# Side-chain replacements in an antibody Fv against a Frankiaceae serine/threonine protein kinase

Target kinase sequence, possibly a single domain: MAAPAPAPTSAAAPAAKPNPYTATQVCGSGYSQIDRHSLGSAMIYLLYDGSRNCVVTLKSGSGVGVAQAMGAWVQVEGSSTRQSDTGSFQYYAGPVYVTAPGKCVKWGGSHAGSTWTSGWEHCG

Starting Fv: VH: QVQLVQSGAEVKKPGASVKVSCKASGYTITDYWIHWVRQAPGQGLEWMGETLGPEGFGTYNEKFKGKATMTRDTSTSTAYMELSSLRSEDTAVYYCTIFLDEDVEDEYWGQGTLVTVSS VL: DIVMTQTPLSLSVTPGQPASISCRSSQSLLTENGINFLEWYLQKPGQSPKLLIYKASKPFSGVPDRFSGSGSGTGFTLKISRVEAEDVGVYYCFQDDQLPYTFGGGTKLEIK

Co-folded model of the target and the binder:
């Protein structure tokens, strides 16, 4: 005889965990956010220090502190390659840097199967 | 010099799947964006998506999400595209490509792989 | 999605005569630093596409100087100053400004 399945518990959704890192902490002092894109469970940030672009993907929500597949990347116009940091991370992917004076960048990231990449932007 | 060499033509029945390979000879594909482009018989070119790195992160054209899965094996410098639940309208030539790199001053296309889906 | 519209659909040209192919994009391809992310390709019969022009007007290495590209924003033109028999094939414009990237419908060039 099969035992009855346990009733589903009615529990509050887990509270979002604050990420202990900020994009500026990861990219370094002197960087200011110039753009961002949400993946829902993570946020991709683009930062600039007057000379270099920096990209970081930061987790948000209940996945913070859990090792999961993540990525951050940036590409300078005219190149078919990238600067990237991908792997299984607990808090963030990146930082990745490019120097792109007068050139556009294509930037993006991923978390837990969600992926986004920009068009060519921030061309100055 | 890089060459992209694709697997041979495939004939499949509806409902099957197919995995097209794209091998970079004389170079590693780890740092390149690999793009996939299809061309149905007698039709134009259609961009399917792009991938990057050994994890295969990238962006799919929405039209092909759920249909195409793009992966890589960096140990063999080979990119793959798998098409699932094949239908007759999936009959096409499929190209892998690395678009222009201005530093290398070159652009690479595979020779194309014809996938034919017929009952 | 950016729609790329090519005209004409086909051309029949006497060898030695000029040809002109137009491409319009549904959105501007011009970036803030003056770059248009627009390419022209030629696909000869039985071959993979080959790059002719990139960034709207820059010739790719090895492309004959009879090919030139012009235009900005939403309107672009490929010109062939003197058509030769080897120019037969289908010409595509392509935008790589915004994802998803898109091709024009193609323009078939034939020798009359």
């Amino acid at each position: 005889m099969a035992a009855p399945a346990p009733a589903p518990t009615s529990a509050a959704a887990p509270a979002a965990k604050p990420n202990p890192y900020t994009a500026t902490q990861v990219c370094g002092s002197g960087y200011s956010q110039i753009d961002r894109h949400s993946l829902g469970s993570a946020m991709i940030y683009l930062l600039y220090d007057g000379s270099r672009n920096c990209v970081v993907t930061l987790k948000s929500g209940s996945g913070v502190g859990v090792a999961q597949a993540m990525g951050a990347w940036v590409q300078v116009e005219g190149s078919s390659t990238r600067q990237s940091d991908t792997g299984s991370f607990q808090y963030y992917a990146g930082p990745v840097y490019v120097t792109a004076p007068g050139k556009c960048v294509k930037w993006g990231g991923s978390h837990a199967g969600s992926t986004w990449t920009s068009g060519w932007e921030h061309c100055g | 010099q890089v060459q992209l060499v694709q697997s041979g033509a495939e004939v499949k029945k509806p409902g099957a799947s197919v995995k097209v390979s794209c091998k970079a000879s004389g170079y590693t594909i780890t740092d390149y964006w690999i793009h996939w482009v299809r061309q149905a018989p007698g039709q134009g070119l259609e961009w399917m998506g792009e991938t990057l790195g050994p994890e295969g992160f990238g962006t799919y054209n929405e039209k092909f999400k759920g249909k195409a899965t793009m992966t890589r094996d960096t140990s063999t410098s080979t990119a793959y595209m798998e098409l699932s639940s094949l239908r007759s309208e999936d009959t096409a030539v499929y190209y892998c490509t690395i678009f222009l790199d201005e530093d290398v001053e070159d652009e690479y296309w595979g020779q194309g792989t014809l996938v034919t889906v017929s009952s | 999605d950016i729609v790329m519209t090519q005209t004409p659909l086909s051309l029949s040209v006497t060898p030695g005569q000029p040809a002109s192919i137009s491409c319009r994009s549904s959105q501007s391809l011009l970036t803030e630093n003056g770059i248009n992310f627009l390419e022209w390709y030629l696909q000869k019969p039985g071959q993979s596409p080959k790059l002719l022009i990139y960034k709207a007007s820059k010739p790719f290495s090895g492309v004959p100087d009879r090919f030139s590209g012009s235009g900005s924003g939403t309107g672009f033109t490929l010109k062939i100053s003197r058509v030769e028999a080897e120019d037969v094939g289908v010409y595509y414009c392509f935008q790589d400004d915004q994802l998803p990237y898109t091709f024009g419908g193609g323009t078939k060039l034939e020798i009359k």

The target site combines strand residues, including Trp73, Gln75, Ser84, Thr86, Lys106, Ser110, Thr115 and Thr117, with loops at Glu77 to Arg82, around Cys104, and from Ser118 onward. Numbering is sequential along each chain.

Each effect below is judged from a computed structure of the interface, and nothing is measured in the lab. The starting Fv, which has no reliably predicted placement on the target, is initially the best design so far.

## 1. Heavy-chain p.Asp31Tyr and light-chain p.Asp96Tyr

Heavy-chain p.Asp31Tyr in CDR-H1 and light-chain p.Asp96Tyr in CDR-L3 together have a negative predicted effect. Each trades a small acid for a bulky aromatic ring. Neither design docks convincingly, so contacts cannot explain the result, and the two replacements cannot be judged separately. Both are dropped.

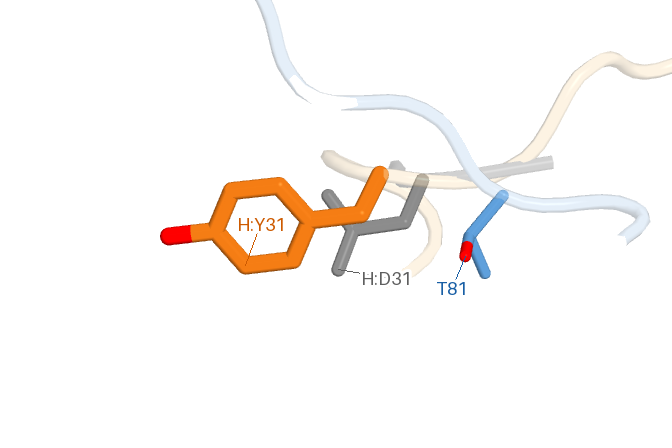
Heavy-chain p.Asp31Tyr with target Thr81, showing the old side chain in gray, the new one in orange and the target in blue. In every panel, a dashed line is a polar contact in that particular model; the discussion ignores those that don't recur across predictions.

## 2. Heavy-chain p.Asp101Gly

With heavy-chain p.Asp101Gly in CDR-H3, predicted affinity is lower. Glycine removes a hydrogen-bonding carboxylate and makes the backbone more flexible. Either could matter, but the placement remains too uncertain to tell. The aspartate stays.

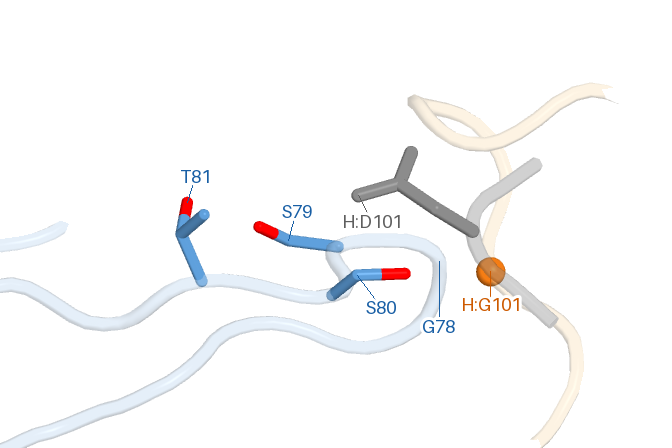
Heavy-chain p.Asp101Gly with target Gly78, Ser79, Ser80 and Thr81.

## 3. Light-chain p.Phe37Glu

Light-chain p.Phe37Glu in CDR-L1 is computed to be unfavorable. A charged side chain replaces a flat hydrophobic ring, which may remove a useful packing surface, although there is no dependable complex to confirm this. Phenylalanine is retained.

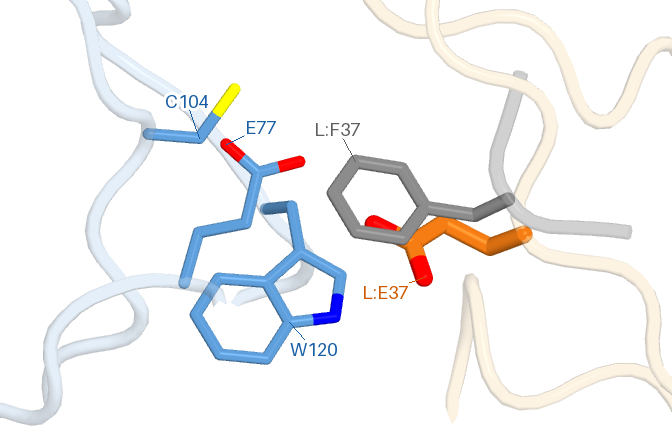
Light-chain p.Phe37Glu with target Glu77, Cys104 and Trp120.

## 4. Heavy-chain p.Asp103Glu

The predicted effect of heavy-chain p.Asp103Glu in CDR-H3 is positive. The Fv now takes a defined position, with the new glutamate just grazing target Gly78. The charge is unchanged and the side chain is one methylene longer. So faint a contact hardly explains the gain, which may come indirectly from how the loop sits. The replacement is carried forward.

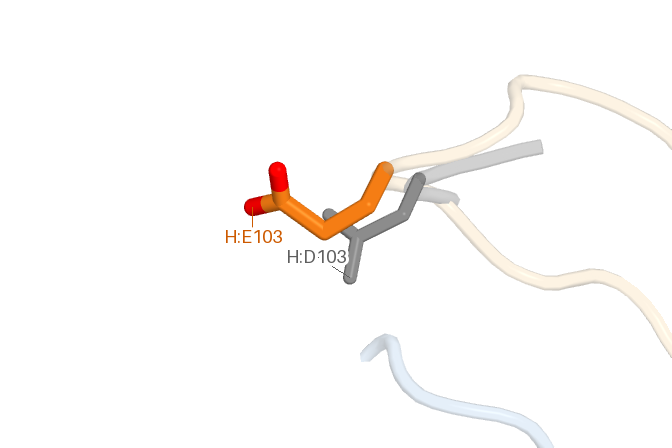
Heavy-chain p.Asp103Glu, with no target residue near enough to draw.

## 5. Light-chain p.Gln98Arg

Light-chain p.Gln98Arg in CDR-L3 leaves predicted affinity about level with the best design so far. Glutamine skims target Gly119, while arginine skims both Gly119 and Glu121 without forming a salt bridge. Elsewhere, heavy-chain Leu52 comes to rest against target Trp73. These shifts bring no net benefit, and the replacement is not adopted in this trial.

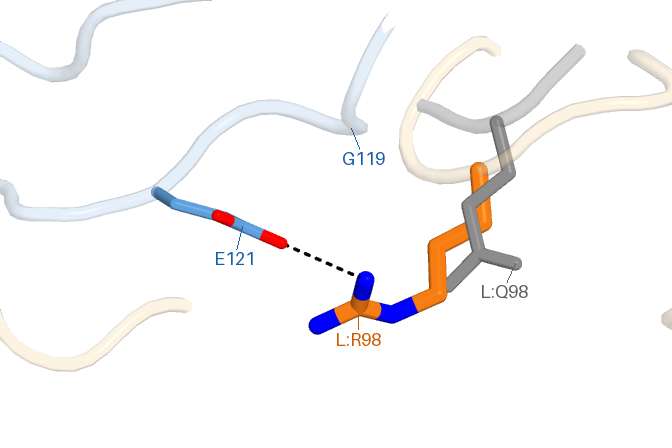
Light-chain p.Gln98Arg with target Gly119 and Glu121.

## 6. Light-chain p.Phe37Leu

Predicted affinity is much lower with light-chain p.Phe37Leu. The phenylalanine lies against target Glu77, Cys104 and Trp120, and with leucine the whole Fv loses its defined placement. Since both glutamate and leucine fare worse here, the position probably needs the ring's breadth and flat shape as well as its hydrophobicity. Phenylalanine stays.

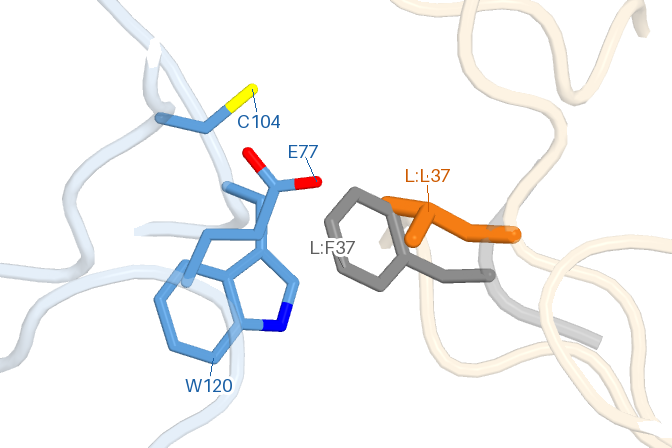
Light-chain p.Phe37Leu with target Glu77, Cys104 and Trp120.

## 7. Heavy-chain p.Trp33Val

Heavy-chain p.Trp33Val in CDR-H1 is computed to be strongly favorable. Tryptophan presses against target Trp73 and Arg82 and makes a backbone-to-backbone hydrogen bond with target Ser80. Valine keeps that bond and the Arg82 contact but no longer reaches Trp73. Light-chain Asn33 also loses its hydrogen bond to the backbone of target Gly102.

A gain despite lost contacts suggests that the indole is too bulky here and that a compact side chain lets the surrounding loops settle better. Valine is carried forward.

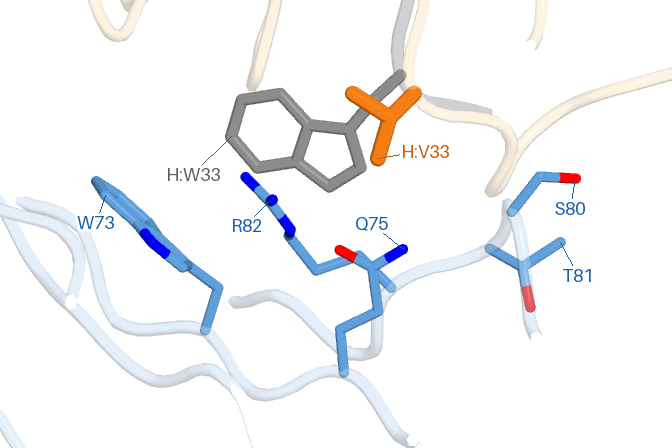
Heavy-chain p.Trp33Val with target Trp73, Gln75, Ser80, Thr81 and Arg82.

## 8. Heavy-chain p.Pro54Tyr

For heavy-chain p.Pro54Tyr in CDR-H2, the predicted effect is neutral. Both residues only brush target Thr86, so the larger ring appears to find no extra surface to cover. The best design so far keeps proline.

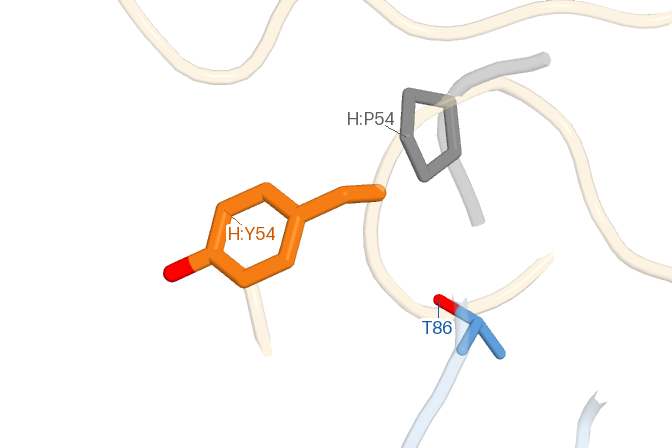
Heavy-chain p.Pro54Tyr with target Thr86.

## 9. Light-chain p.Leu30Val

Light-chain p.Leu30Val in CDR-L1 makes little difference to predicted affinity. Neither side chain contacts the target consistently, which probably explains why shortening it is tolerated. Leucine remains.

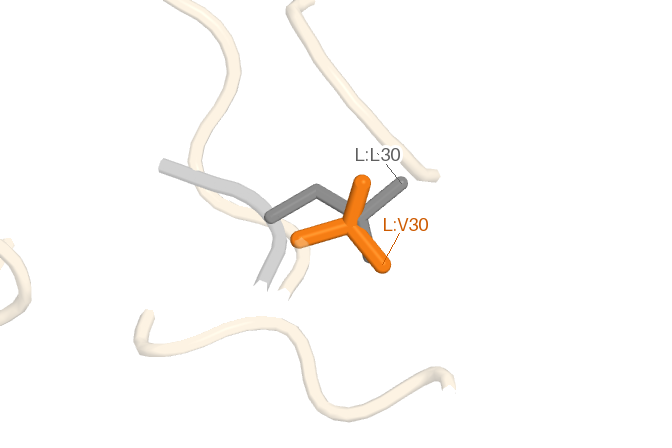
Light-chain p.Leu30Val, with no target residue near enough to draw.

## 10. Heavy-chain p.Leu52Ile and light-chain p.Gln98Arg

When heavy-chain p.Leu52Ile in CDR-H2 is paired with light-chain p.Gln98Arg, predicted affinity is much higher. Isoleucine preserves leucine's packing against target Trp73 and Arg82 and adds Ser84. Heavy-chain Phe57 leaves target Ala69 and settles onto Trp73, Ser110 and Thr115. The light-chain arginine lightly touches target Lys106 and Gly119, where glutamine has no stable contact in the preceding design.

Isoleucine branches closer to the backbone, which may help CDR-H2 fit against the target's strands. Arginine alone is neutral in trial 5, but on a different background, so the gain belongs to the pair. Both replacements are carried forward.

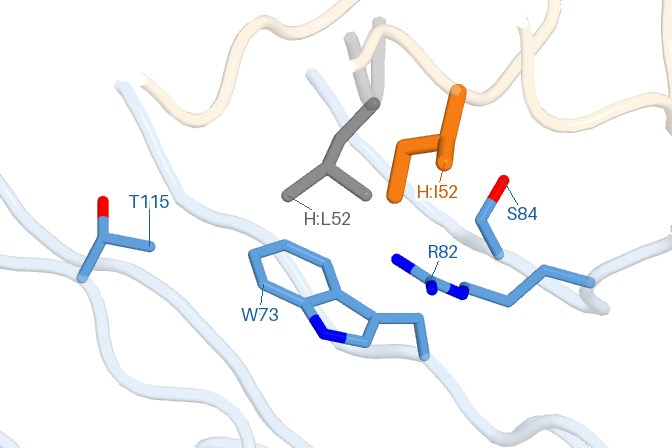
Heavy-chain p.Leu52Ile with target Trp73, Arg82, Ser84 and Thr115.

## 11. Heavy-chain p.Asp31Phe

Heavy-chain p.Asp31Phe is computed to be neutral. Either residue sits against target Thr81 and forms a main-chain hydrogen bond with the backbone of Arg82, an interaction that needs no particular side chain. Light-chain Arg98 gains packing against target Gly119 and a salt bridge to Glu121, without overall benefit. Aspartate is retained.

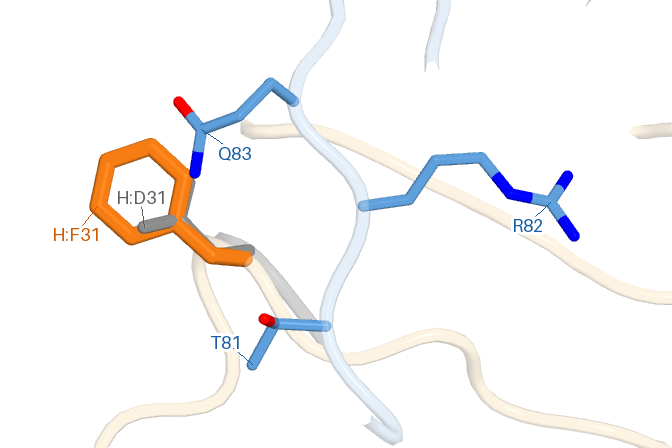
Heavy-chain p.Asp31Phe with target Thr81, Arg82 and Gln83.

## 12. Heavy-chain p.Glu55Ser

Predicted affinity is essentially unchanged by heavy-chain p.Glu55Ser in CDR-H2. Glutamate makes only glancing contact with target Thr86 and Gly87, whereas serine hydrogen-bonds to Thr86. The new bond may do little more than replace one to water. The replacement is set aside.

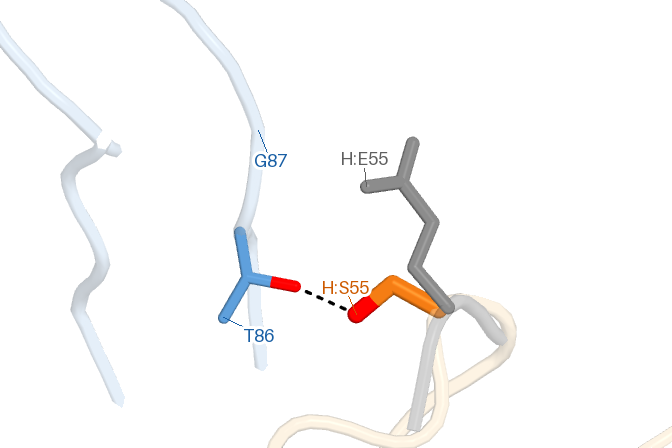
Heavy-chain p.Glu55Ser with target Thr86 and Gly87.

## 13. Heavy-chain p.Thr59His and p.Glu102Trp

Combining heavy-chain p.Thr59His in CDR-H2 with heavy-chain p.Glu102Trp in CDR-H3 has a strongly negative predicted effect. Threonine scarcely reaches target Thr115, while histidine lies against Thr115 and Thr117 and hydrogen-bonds to the latter. Tryptophan keeps glutamate's packing and backbone hydrogen bond with target Gly78 and adds contact with Glu77. Light-chain Asn33 gains hydrogen bonds to target Glu77 and the Gly102 backbone.

However, heavy-chain Phe57 moves off target Trp73, Ser110 and Thr115 and back to Ala69. That displacement may outweigh the new contacts, though neither replacement can be singled out. Both are dropped.

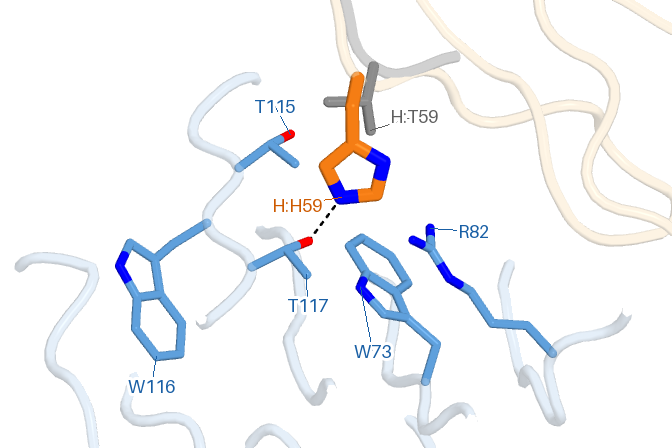
Heavy-chain p.Thr59His with target Trp73, Arg82, Thr115, Trp116 and Thr117.

## 14. Light-chain p.Glu32Asn

Light-chain p.Glu32Asn in CDR-L1 has no appreciable predicted effect. Glutamate rests against target His122 and Cys123 and hydrogen-bonds to the Cys123 backbone, while the shorter asparagine only grazes Cys123. Neighbors may compensate, as light-chain Thr31 gains contact with target Cys123 and light-chain Phe37 with target Cys104. Glutamate stays.

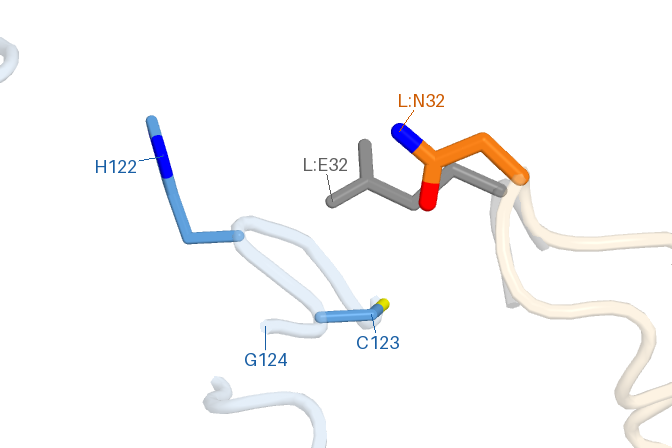
Light-chain p.Glu32Asn with target His122, Cys123 and Gly124.

## 15. Heavy-chain p.Val33Trp

Heavy-chain p.Val33Trp, which restores the starting residue, is computed to be strongly unfavorable. Tryptophan keeps valine's contacts with target Ser80 and Arg82, adds packing against Trp73 and Gln75, and hydrogen-bonds to Gln75. Heavy-chain Glu55 also gains a hydrogen bond to target Thr86.

Meanwhile, heavy-chain Ile52 loses target Trp73, heavy-chain Phe57 exchanges target Thr115 for Ala69 and Met70, and light-chain Glu32 loses target His122. Together with trial 7, this suggests that the indole makes its contacts at the expense of the wider fit. Valine is retained.

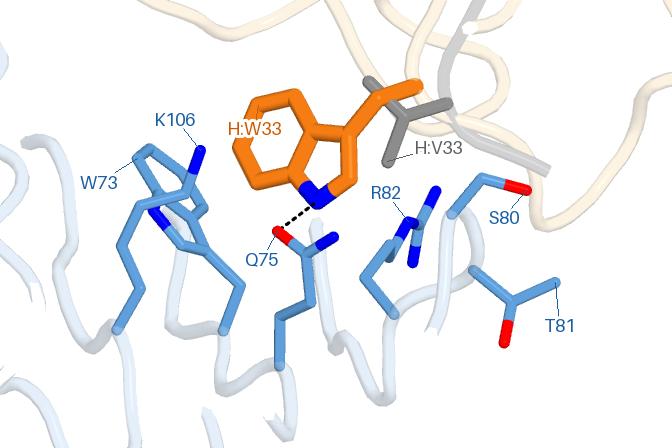
Heavy-chain p.Val33Trp with target Trp73, Gln75, Ser80, Thr81, Arg82 and Lys106.

## 16. Heavy-chain p.Phe57Gly

With heavy-chain p.Phe57Gly in CDR-H2, predicted affinity is lower. The ring covers target Trp73, Thr86, Ser110 and Thr115, whereas glycine keeps only a marginal contact with Trp73. The backbone of light-chain Asp97 also loses its hydrogen bond to target Lys106. Uncovering the strand surface is the likely cost, and phenylalanine stays.

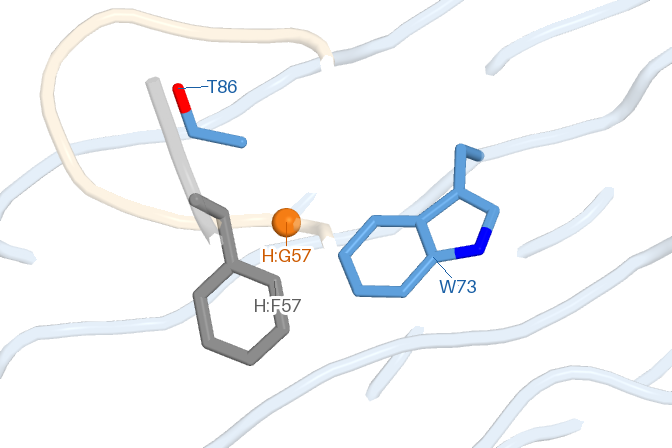
Heavy-chain p.Phe57Gly with target Trp73 and Thr86, with the old binder superimposed on the new pose.

## The resulting design

The best design overall carries heavy-chain p.Trp33Val, p.Leu52Ile and p.Asp103Glu with light-chain p.Gln98Arg. Its predicted affinity is much higher than that of the starting Fv, and its interface is modelled with confidence.

Final Fv: VH: QVQLVQSGAEVKKPGASVKVSCKASGYTITDYVIHWVRQAPGQGLEWMGETIGPEGFGTYNEKFKGKATMTRDTSTSTAYMELSSLRSEDTAVYYCTIFLDEEVEDEYWGQGTLVTVSS VL: DIVMTQTPLSLSVTPGQPASISCRSSQSLLTENGINFLEWYLQKPGQSPKLLIYKASKPFSGVPDRFSGSGSGTGFTLKISRVEAEDVGVYYCFQDDRLPYTFGGGTKLEIK

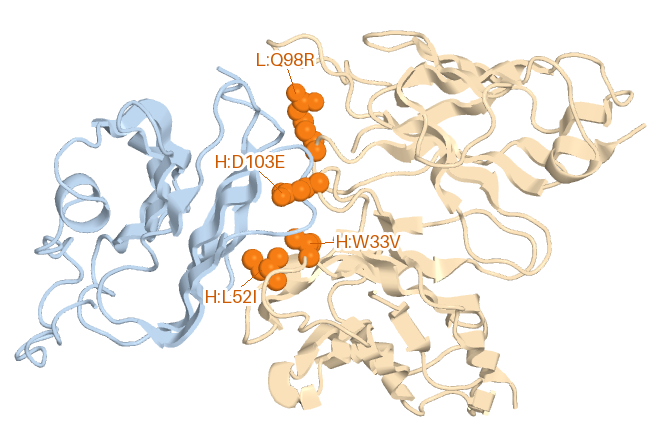
The whole final complex, with the target in pale blue, the binder in pale orange and side chains that differ from the start as orange spheres.

## What this target wants from a binder

Around target Trp73 and Arg82, the predictions favor compact, branched hydrophobic residues at heavy-chain positions 33 and 52, with an aromatic ring at heavy-chain 57 lying across the strands. Heavy-chain Glu50 supplies a salt bridge to target Arg82.

The target loop from Gly78 to Arg82 is held by backbone hydrogen bonds from heavy-chain residues 31, 33 and 102. Heavy-chain Asp101 hydrogen-bonds to target Ser80, which may be why it is preferred to glycine. Glutamate is favored over aspartate at heavy-chain 103, for reasons the contacts leave open.

The predictions also favor an aromatic ring at light-chain 37, against target Glu77 and Trp120. Light-chain Lys55 pairs with target Glu77, while light-chain Tyr101 and the backbone of light-chain Asp97 hydrogen-bond to target Lys106, though no trial varies these residues. Light-chain Arg98 is supported only alongside heavy-chain Ile52.

Heavy-chain positions 31, 54 and 55 and light-chain positions 30 and 32 tolerate the single replacements tried, without gain. The predictions argue against removing the rings at light-chain 37 or heavy-chain 57, against tryptophan at heavy-chain 33, and against combining heavy-chain His59 with Trp102. Added bulk appears costly when it moves heavy-chain Ile52 or Phe57 off target Trp73, even if it makes new contacts of its own.